# A nanobody against a chemokine-like protein

The target is the chemokine interleukin-8-like domain-containing protein of Leptobrachium leishanense.

Target sequence: QVCEGINVGKISSCCTRVSANKIKETVVEFLIQKEDLPCVEAVIFITENGKIHCSRPNLPWVAHKMKEIM

Starting nanobody, numbered sequentially along the chain: QVQLVESGGGLVQAGDSLTLSCAASGRISSNWALGWFRQHPGKEREFVASIFGRRDYRYYADSVKGRFTISRDDVKNMVYLQMNSLKPEDTAVYYCAASDSVVGYDRADKYDYWGQGTQVTVSS

In silico complex, binder last:
Amino acid sequence: QVCEGINVGKISSCCTRVSANKIKETVVEFLIQKEDLPCVEAVIFITENGKIHCSRPNLPWVAHKMKEIM
Amino acid sequence: QVQLVESGGGLVQAGDSLTLSCAASGRISSNWALGWFRQHPGKEREFVASIFGRRDYRYYADSVKGRFTISRDDVKNMVYLQMNSLKPEDTAVYYCAASDSVVGYDRADKYDYWGQGTQVTVSS
């Protein structure tokens, strides 16, 4: 629900928290957010239906997902 | 290890159009933020436009919305700024910039790679 209000790349709409949960929807894009508080370090995944997920960067499934999209 | 080189600047009249180009060397992927900034005499660099993501999310400073368009060509590794309806207040040195993070896409201090700049002068 919080993810629906996030505008990609805007500091006021950035990821302020991250999840370790695997994303079950099809992911079509990723972006990198470096720490710039209140924005935390995150991999931003965007699903085919436009949903935005804030993922913890240093997880094996996150790295695998990024390679798939590349 | 990314190098950026701007071109296309020059002297034009108010109302004219001009296209700036930025050639990138090294690897830049669609998840990077690519931007244009400009610096007026005696002032700090200010945000003009940015583009990132496979869906080409584009962001513009309010002062240029509707007049400027940022684009890119991933095959040629190029970034462009199409400037229409130029005004004397657009006179500045224009810089191409790149970052591997999209947070702060409108803030100069968040960009790690910069070109040398190209002068745009718009006369009345």
């Amino acid at each position: 629900q919080v993810c629906e209000g996030i505008n990609v790349g805007k500091i006021s709409s950035c990821c302020t928290r991250v999840s370790a949960n695997k994303i079950k929807e099809t992911v079509v894009e990723f972006l990198i957010q470096k720490e710039d508080l209140p924005c935390v370090e995150a991999v931003i995944f965007i699903t085919e239906n436009g949903k935005i997920h804030c993922s913890r960067p240093n997880l094996p499934w996150v790295a695998h997902k990024m390679k798939e999209i590349m | 290890q990314v190098q950026l080189v701007e071109s296309g600047g020059g002297l034009v009249q108010a109302g004219d159009s001009l296209t700036l180009s930025c050639a990138a060397s090294g690897r830049i992927s669609s998840n990077w933020a690519l931007g244009w900034f400009r610096q007026h005499p005696g002032k700090e660099r200010e945000f003009v436009a940015s583009i990132f993501g496979r869906r080409d999310y584009r962001y513009y400073a309010d002062s240029v919305k509707g007049r400027f368009t940022i684009s890119r060509d991933d095959v040629k590794n190029m970034v462009y700024l199409q400037m229409n309806s130029l005004k004397p207040e657009d006179t500045a040195v224009y810089y191409c910039a790149a970052s591997d993070s999209v947070v702060g896409y409108d803030r100069a201090d968040k960009y790690d790679y910069w070109g040398q700049g190209t002068q745009v002068t718009v006369s009345s």

Nothing here was tested at the bench: every structure and every change in binding is a computed prediction.

## CDR3 and the edge of CDR2

The first trial is R107Q, in CDR3, where the arginine forms a salt bridge with target D36. Should we expect it to change binding or leave it intact? Leave it intact, the prediction says. The glutamine gives up the bridge and only grazes target I11, perhaps at little cost because binder K110 also pairs with D36. The starting design remains the baseline.

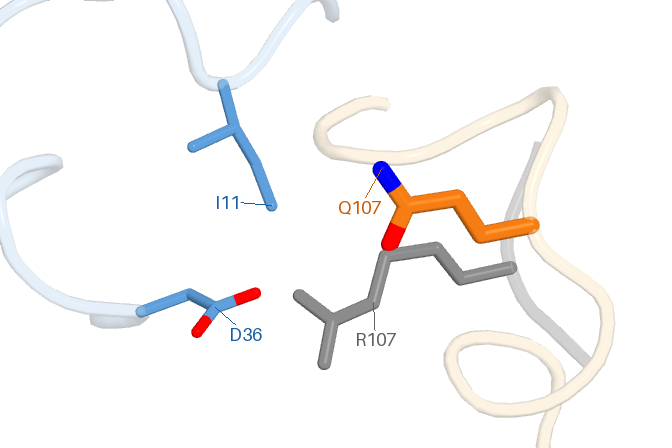
R107Q near target I11 and D36, with the old side chain gray, the new one orange and target residues blue. These views use one predicted model apiece and draw its polar contacts as dashes; only those that persist from model to model count as bonds in the text.

Y59 in CDR2 hydrogen-bonds to the backbone of target V8. Does Y59F bind less or more avidly than the baseline? About equally, as modelled, so it is not kept. The phenylalanine loses that bond but rests against target I11, while binder Y105 trades target G9 for I11. The new packing may offset the missing hydroxyl.

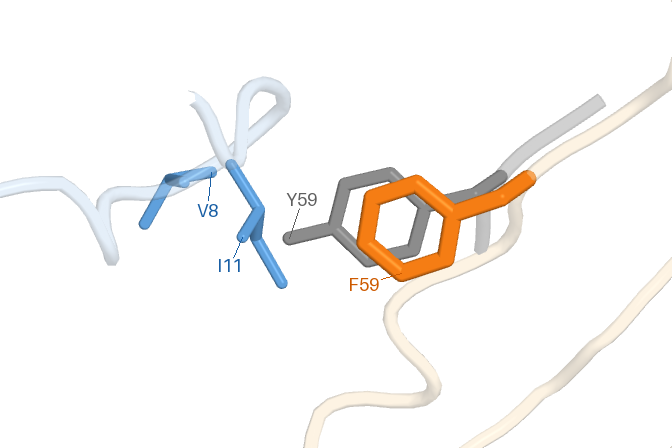
Y59F with target V8 and I11.

G53S+R107Y replaces a CDR2 glycine that brushes target E29 and L31, along with the arginine paired with D36. How would you describe its impact? Strongly negative, most likely, and no reliable bound structure emerges. Since R107Q was tolerated, the lost bridge alone is an unlikely cause. Either the serine or the aromatic ring may fit poorly.

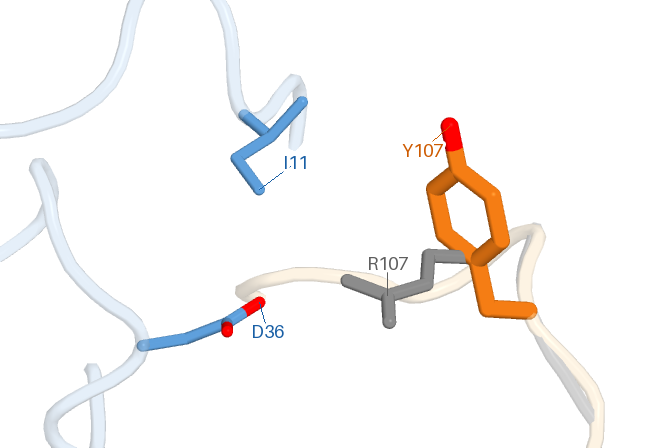
R107Y laid onto the baseline pose, near target I11 and D36.

Consider V102F+K110N in CDR3. V102 lies against target L31 and pairs backbones with target I32, while K110 bridges to target D36. Does this raise, lower or preserve predicted binding? It lowers it sharply, leaving the docking uncertain. A bulky ring could disturb the backbone pairing, and asparagine has no charge to offer, but the trial cannot separate these effects.

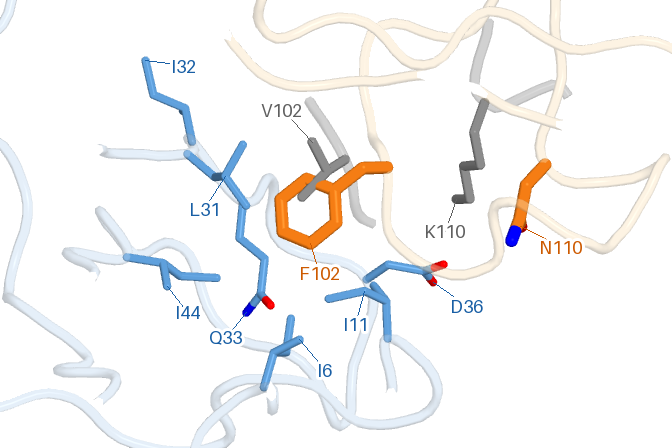
V102F+K110N among target residues including L31, I32 and D36.

## The flanks at target E29 and D36

Imagine the baseline with N31M+R54Y. N31 in CDR1 sits against target F30 and L31, and R54 in CDR2 lies along target E29, making a backbone hydrogen bond to it. How would affinity compare? It is predicted to be far lower, with no convincing placement. Losing a positive charge beside the glutamate could matter, as could the longer side chain at binder position 31.

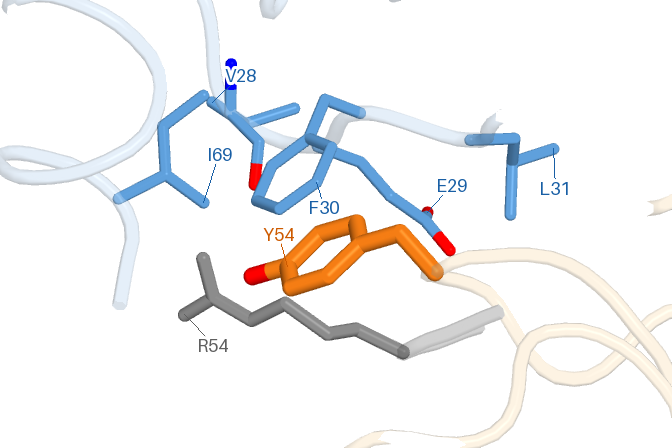
R54Y laid onto the baseline pose, near target E29, F30 and L31.

G104 in CDR3 just reaches target G9, and R107 pairs with target D36. In what direction, if any, would G104L+R107Y move binding? Downward in the prediction, plainly though less steeply than the preceding pair. The binding mode is unresolved. Leucine may crowd a close approach between backbones, although the tyrosine could also be responsible.

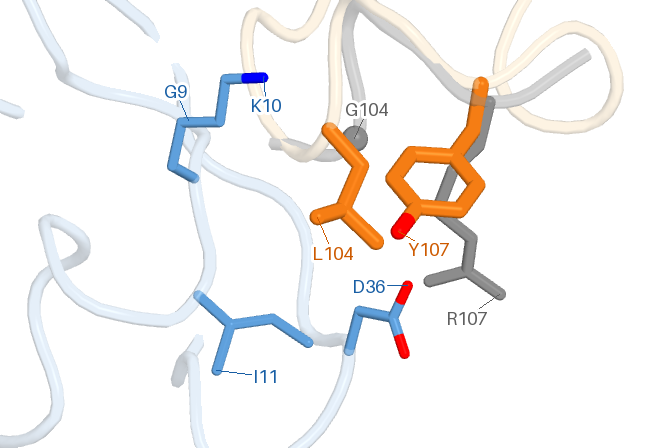
G104L+R107Y near target G9, K10, I11 and D36.

R55 in CDR2 skims several target residues, including E29, I46 and E48. Should we expect R55S to change binding? No, it is predicted to stay about the same. Serine hydrogen-bonds to target E29 through both backbone and side chain, which may compensate for the arginine's loose contacts. The swap is not adopted.

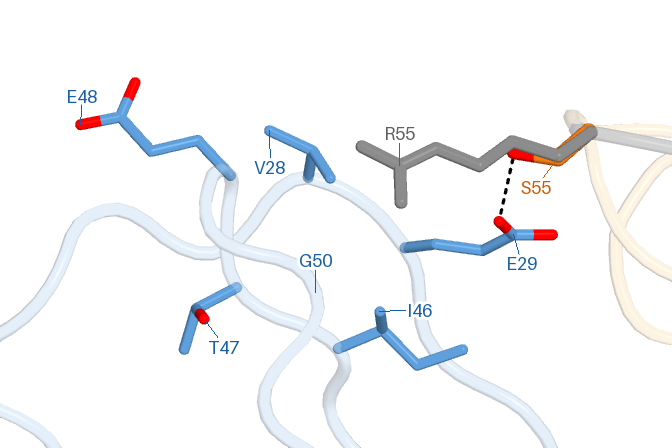
R55S with target residues including E29, I46 and E48.

K110E reverses the charge of the lysine that pairs with target D36. Is this variant a weaker or stronger binder than the baseline? Much weaker, by the computation, and it finds no dependable position on the target. Attraction to the aspartate presumably becomes repulsion. Because this swap comes alone, it shows directly that position 110 is sensitive.

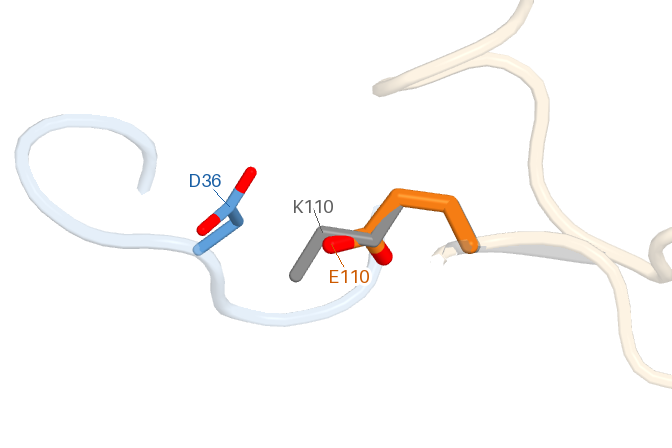
K110E laid onto the baseline pose, with target D36.

## Along the target's N-terminal loop

D56G+Y105W changes a CDR2 aspartate with no lasting target contact and a CDR3 tyrosine lying against target G9 and K10. What is its impact on binding? Positive, most likely, and both swaps enter the baseline.

Tryptophan keeps the tyrosine's packing and adds a hydrogen bond to the backbone of target V8, while G56 only grazes target Q1. Binder G104 now pairs backbones with target G9, binder D106 bridges to target K10, and binder Y57 reaches target C3, though R54 loses its packing against target E29. The larger ring may seat CDR3 better, or the glycine may relax CDR2. Neither is tested alone.

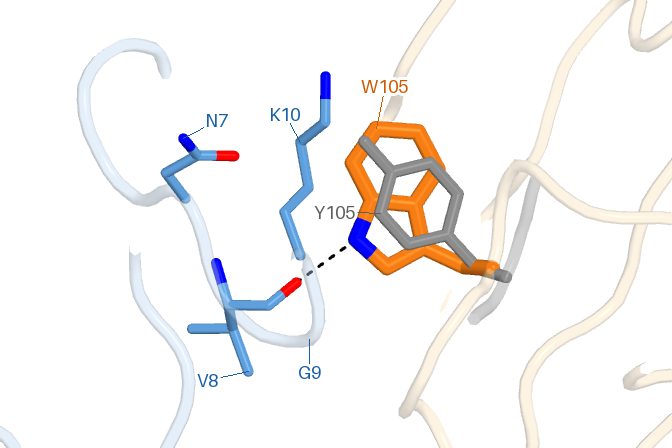
Y105W with target N7, V8, G9 and K10.

Consider Y57Q+R58Y in CDR2. Y57 now leans on target C3, I6 and I46, and R58 on target V2. Does predicted binding rise, fall or hold? It falls a long way, and the complex cannot be placed reliably. Glutamine is probably a poor substitute for a ring against these nonpolar residues, but the new tyrosine may contribute to the loss.

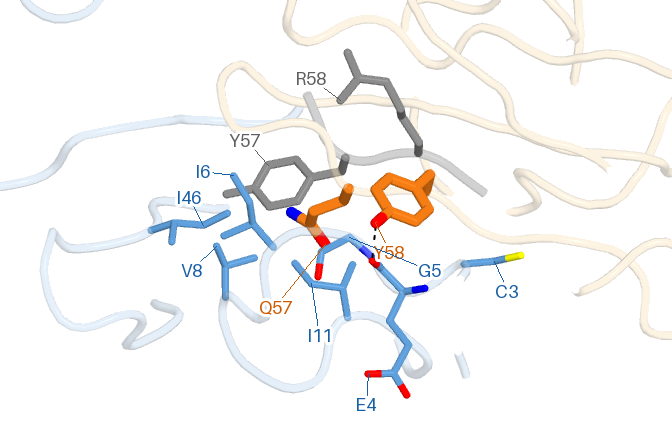
Y57Q+R58Y among target residues including C3, I6 and I46.

Imagine D106S+K110N, which neutralizes the CDR3 partners of target K10 and D36, respectively. How would affinity compare with the baseline? The expected affinity is far lower, with no trustworthy bound arrangement. Neither new side chain can form a salt bridge. The result fits the earlier losses at position 110, but leaves the separate value of D106 unknown.

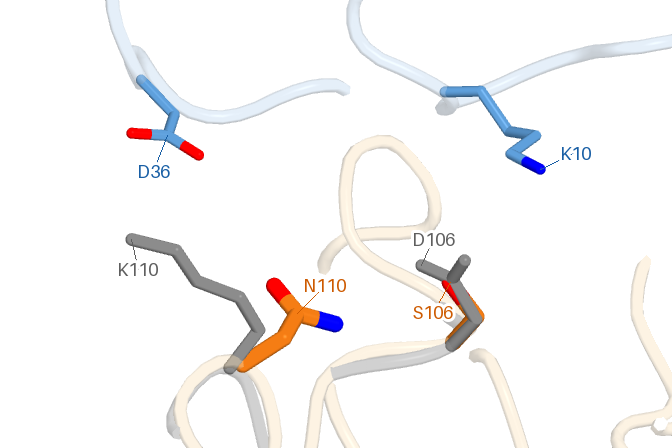
D106S+K110N laid onto the baseline pose, with target K10 and D36.

In CDR2, F52 covers target V8 and L31, while Y59 now lies against target I6 and hydrogen-bonds to its backbone. Which way would F52D+Y59N move binding? Steeply downward, as computed, with the docking left in doubt. Both rings give way to short polar groups, one of them charged and facing a greasy patch. With Y59F tolerated earlier, this suggests that aromatic surface matters more here than the hydroxyl.

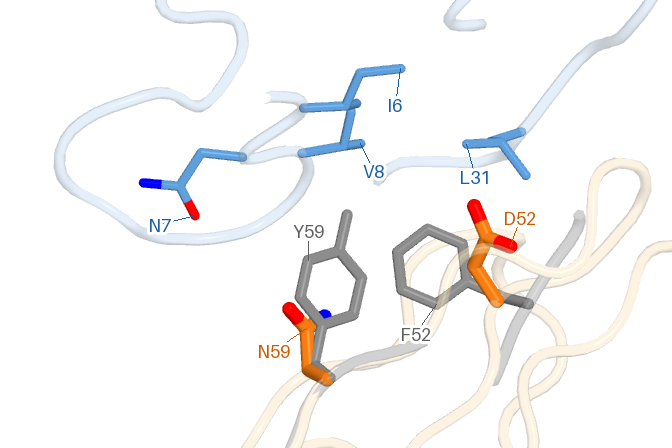
F52D+Y59N laid onto the baseline pose, near target I6, V8 and L31.

## CDR2 and the neighbouring loops

R54 now has a backbone hydrogen bond to target E29 and also bonds to the backbone of target I69, while R107 still pairs with target D36. Should we expect R54N+R107F to leave binding intact? No, the prediction is far worse and offers no firm structure. Asparagine may be too short to reach I69, and position 107 again carries a ring, so the cause is ambiguous.

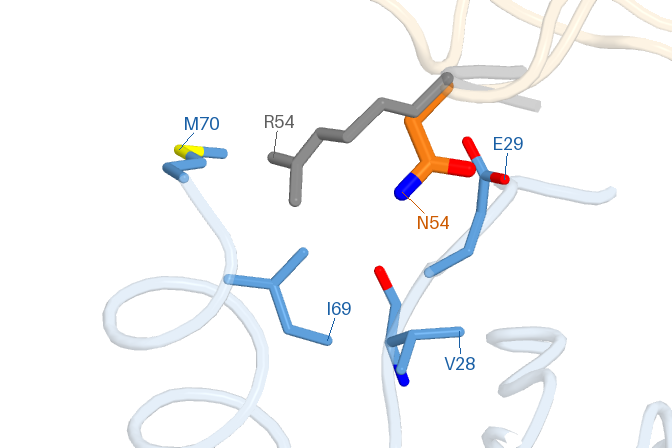
R54N laid onto the baseline pose, near target E29, I69 and M70.

G53K+R54I replaces the glycine that skims target E29 and L31 and the arginine that links to target E29 and I69. Does it bind less or more avidly? Far less, according to the prediction, and its orientation is unclear. Lysine may not fit where glycine sat, and isoleucine has no side-chain donor for I69. Moving the positive charge one place along does not appear to be enough.

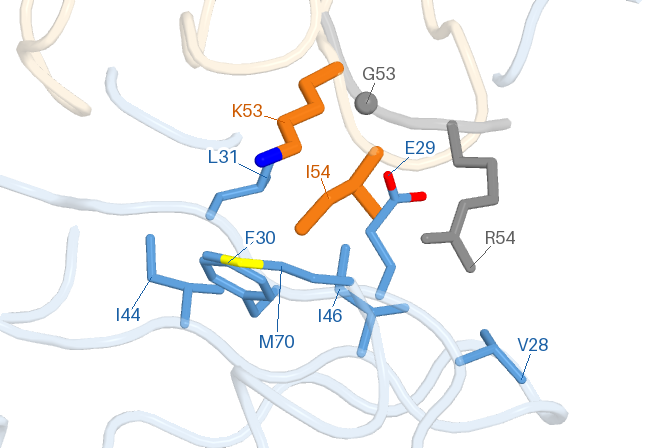
G53K+R54I among target residues including E29, L31 and I46.

S29T+R54K changes a CDR1 serine with no stable target contact, together with that same arginine between target E29 and I69. How would you describe the effect? Positive, most likely, and the pair joins the baseline.

K54 keeps the hydrogen bonds to E29 and I69 and adds packing against E29. Binder Y57 also gains packing and a hydrogen bond with that glutamate, while T29 stays clear of the target. Unlike tyrosine, asparagine and isoleucine, lysine preserves a long, flexible, positive side chain, which plausibly suits the site. An indirect contribution from the threonine remains possible.

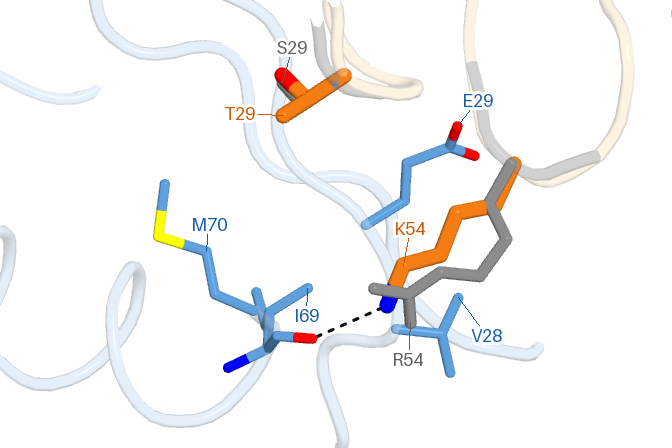
R54K from S29T+R54K, with target V28, E29, I69 and M70.

Consider R58T, at a CDR2 arginine that now only brushes target Q1. Does it raise, lower or preserve modelled binding? It raises it, and the swap is carried forward. Threonine makes only glancing contact with target C3 and G5, but binder Y57 and Y59 both settle against G5. The benefit therefore looks indirect: a compact, strand-favoring residue may let the target's N-terminus approach the flanking rings, as the bulky tyrosine tried here may not have.

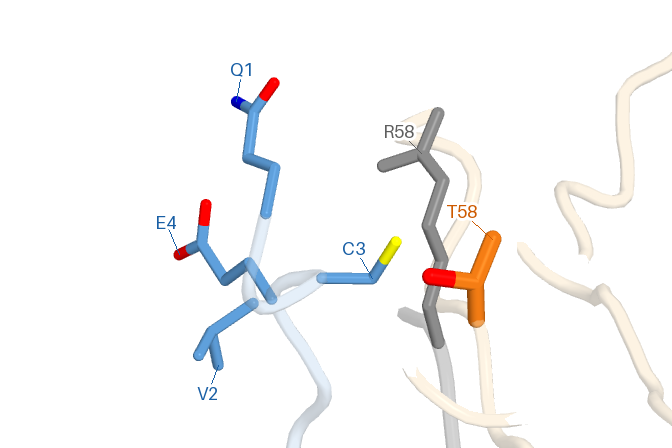
R58T with target Q1, V2, C3 and E4.

Imagine G53A+W105R. The glycine grazes target E29 and L31, and the tryptophan lies over target G9 and K10 while bonding to the backbone of V8. How would affinity compare? It is predicted to be far lower, so the baseline stands.

The binder shifts on the target. R105 bonds to the backbone of target K10 and leans on I11, and A53 lightly touches target E29, L31 and I46. Binder K54 loses its bond to target I69, and binder Y57 leaves target G5 and I6. Either the missing ring or the added methyl could drive the displacement.

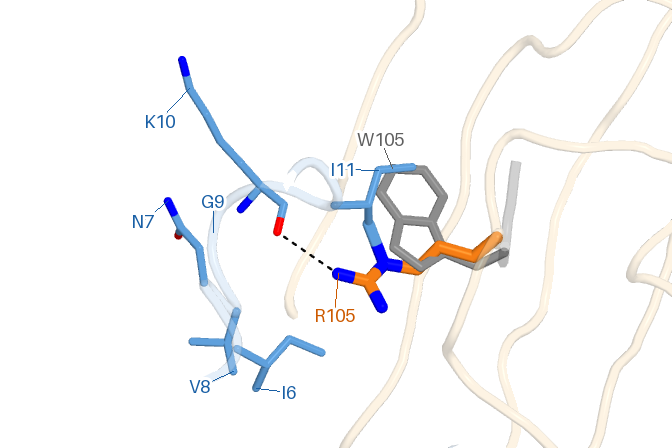
W105R along the target loop from I6 to I11.

## The whole interface

The best design carries S29T+R54K+D56G+R58T+Y105W. Its predicted binding is far better than the start's, and its interface is modelled with confidence.

Final sequence: QVQLVESGGGLVQAGDSLTLSCAASGRITSNWALGWFRQHPGKEREFVASIFGKRGYTYYADSVKGRFTISRDDVKNMVYLQMNSLKPEDTAVYYCAASDSVVGWDRADKYDYWGQGTQVTVSS

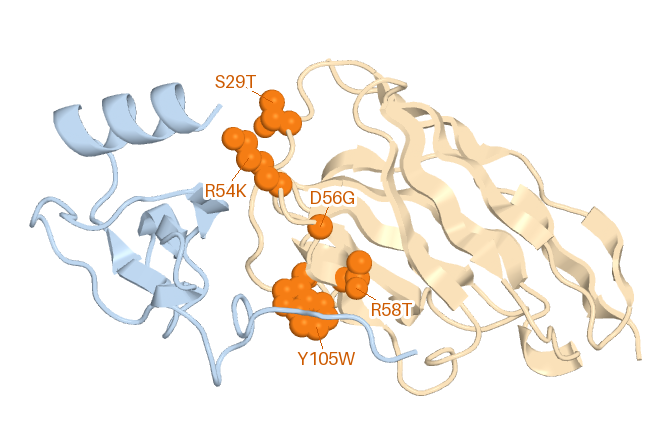
The final complex, with the target pale blue, the binder pale orange and the side chains that differ from the start as orange spheres.

The predictions favor a CDR3 that follows the target's backbone. Binder S101, V102 and V103 run along target L31 to K34, while G104 and a large aromatic, W105, meet target V8 to K10. Complementary charges surround them: binder D100 faces target K34, D106 faces K10, and K110 and R107 face D36. Of the latter pair, K110 appears worth keeping positive, while position 107 tolerates glutamine.

In CDR2, the predictions favor rings at 52, 57 and 59 against the target's N-terminal loop, L31 and I46. They also favor a long positive side chain at 54, spanning target E29 and I69, and compact threonine at 58. Position 55 accepts serine.

The clearest thing to avoid is an acid at 110. Other cautions rest on paired swaps and are less certain: any side chain at 53, more bulk at 102 or 104, a ring at 107, and polar replacements for the interface aromatics all accompany weaker predicted binding.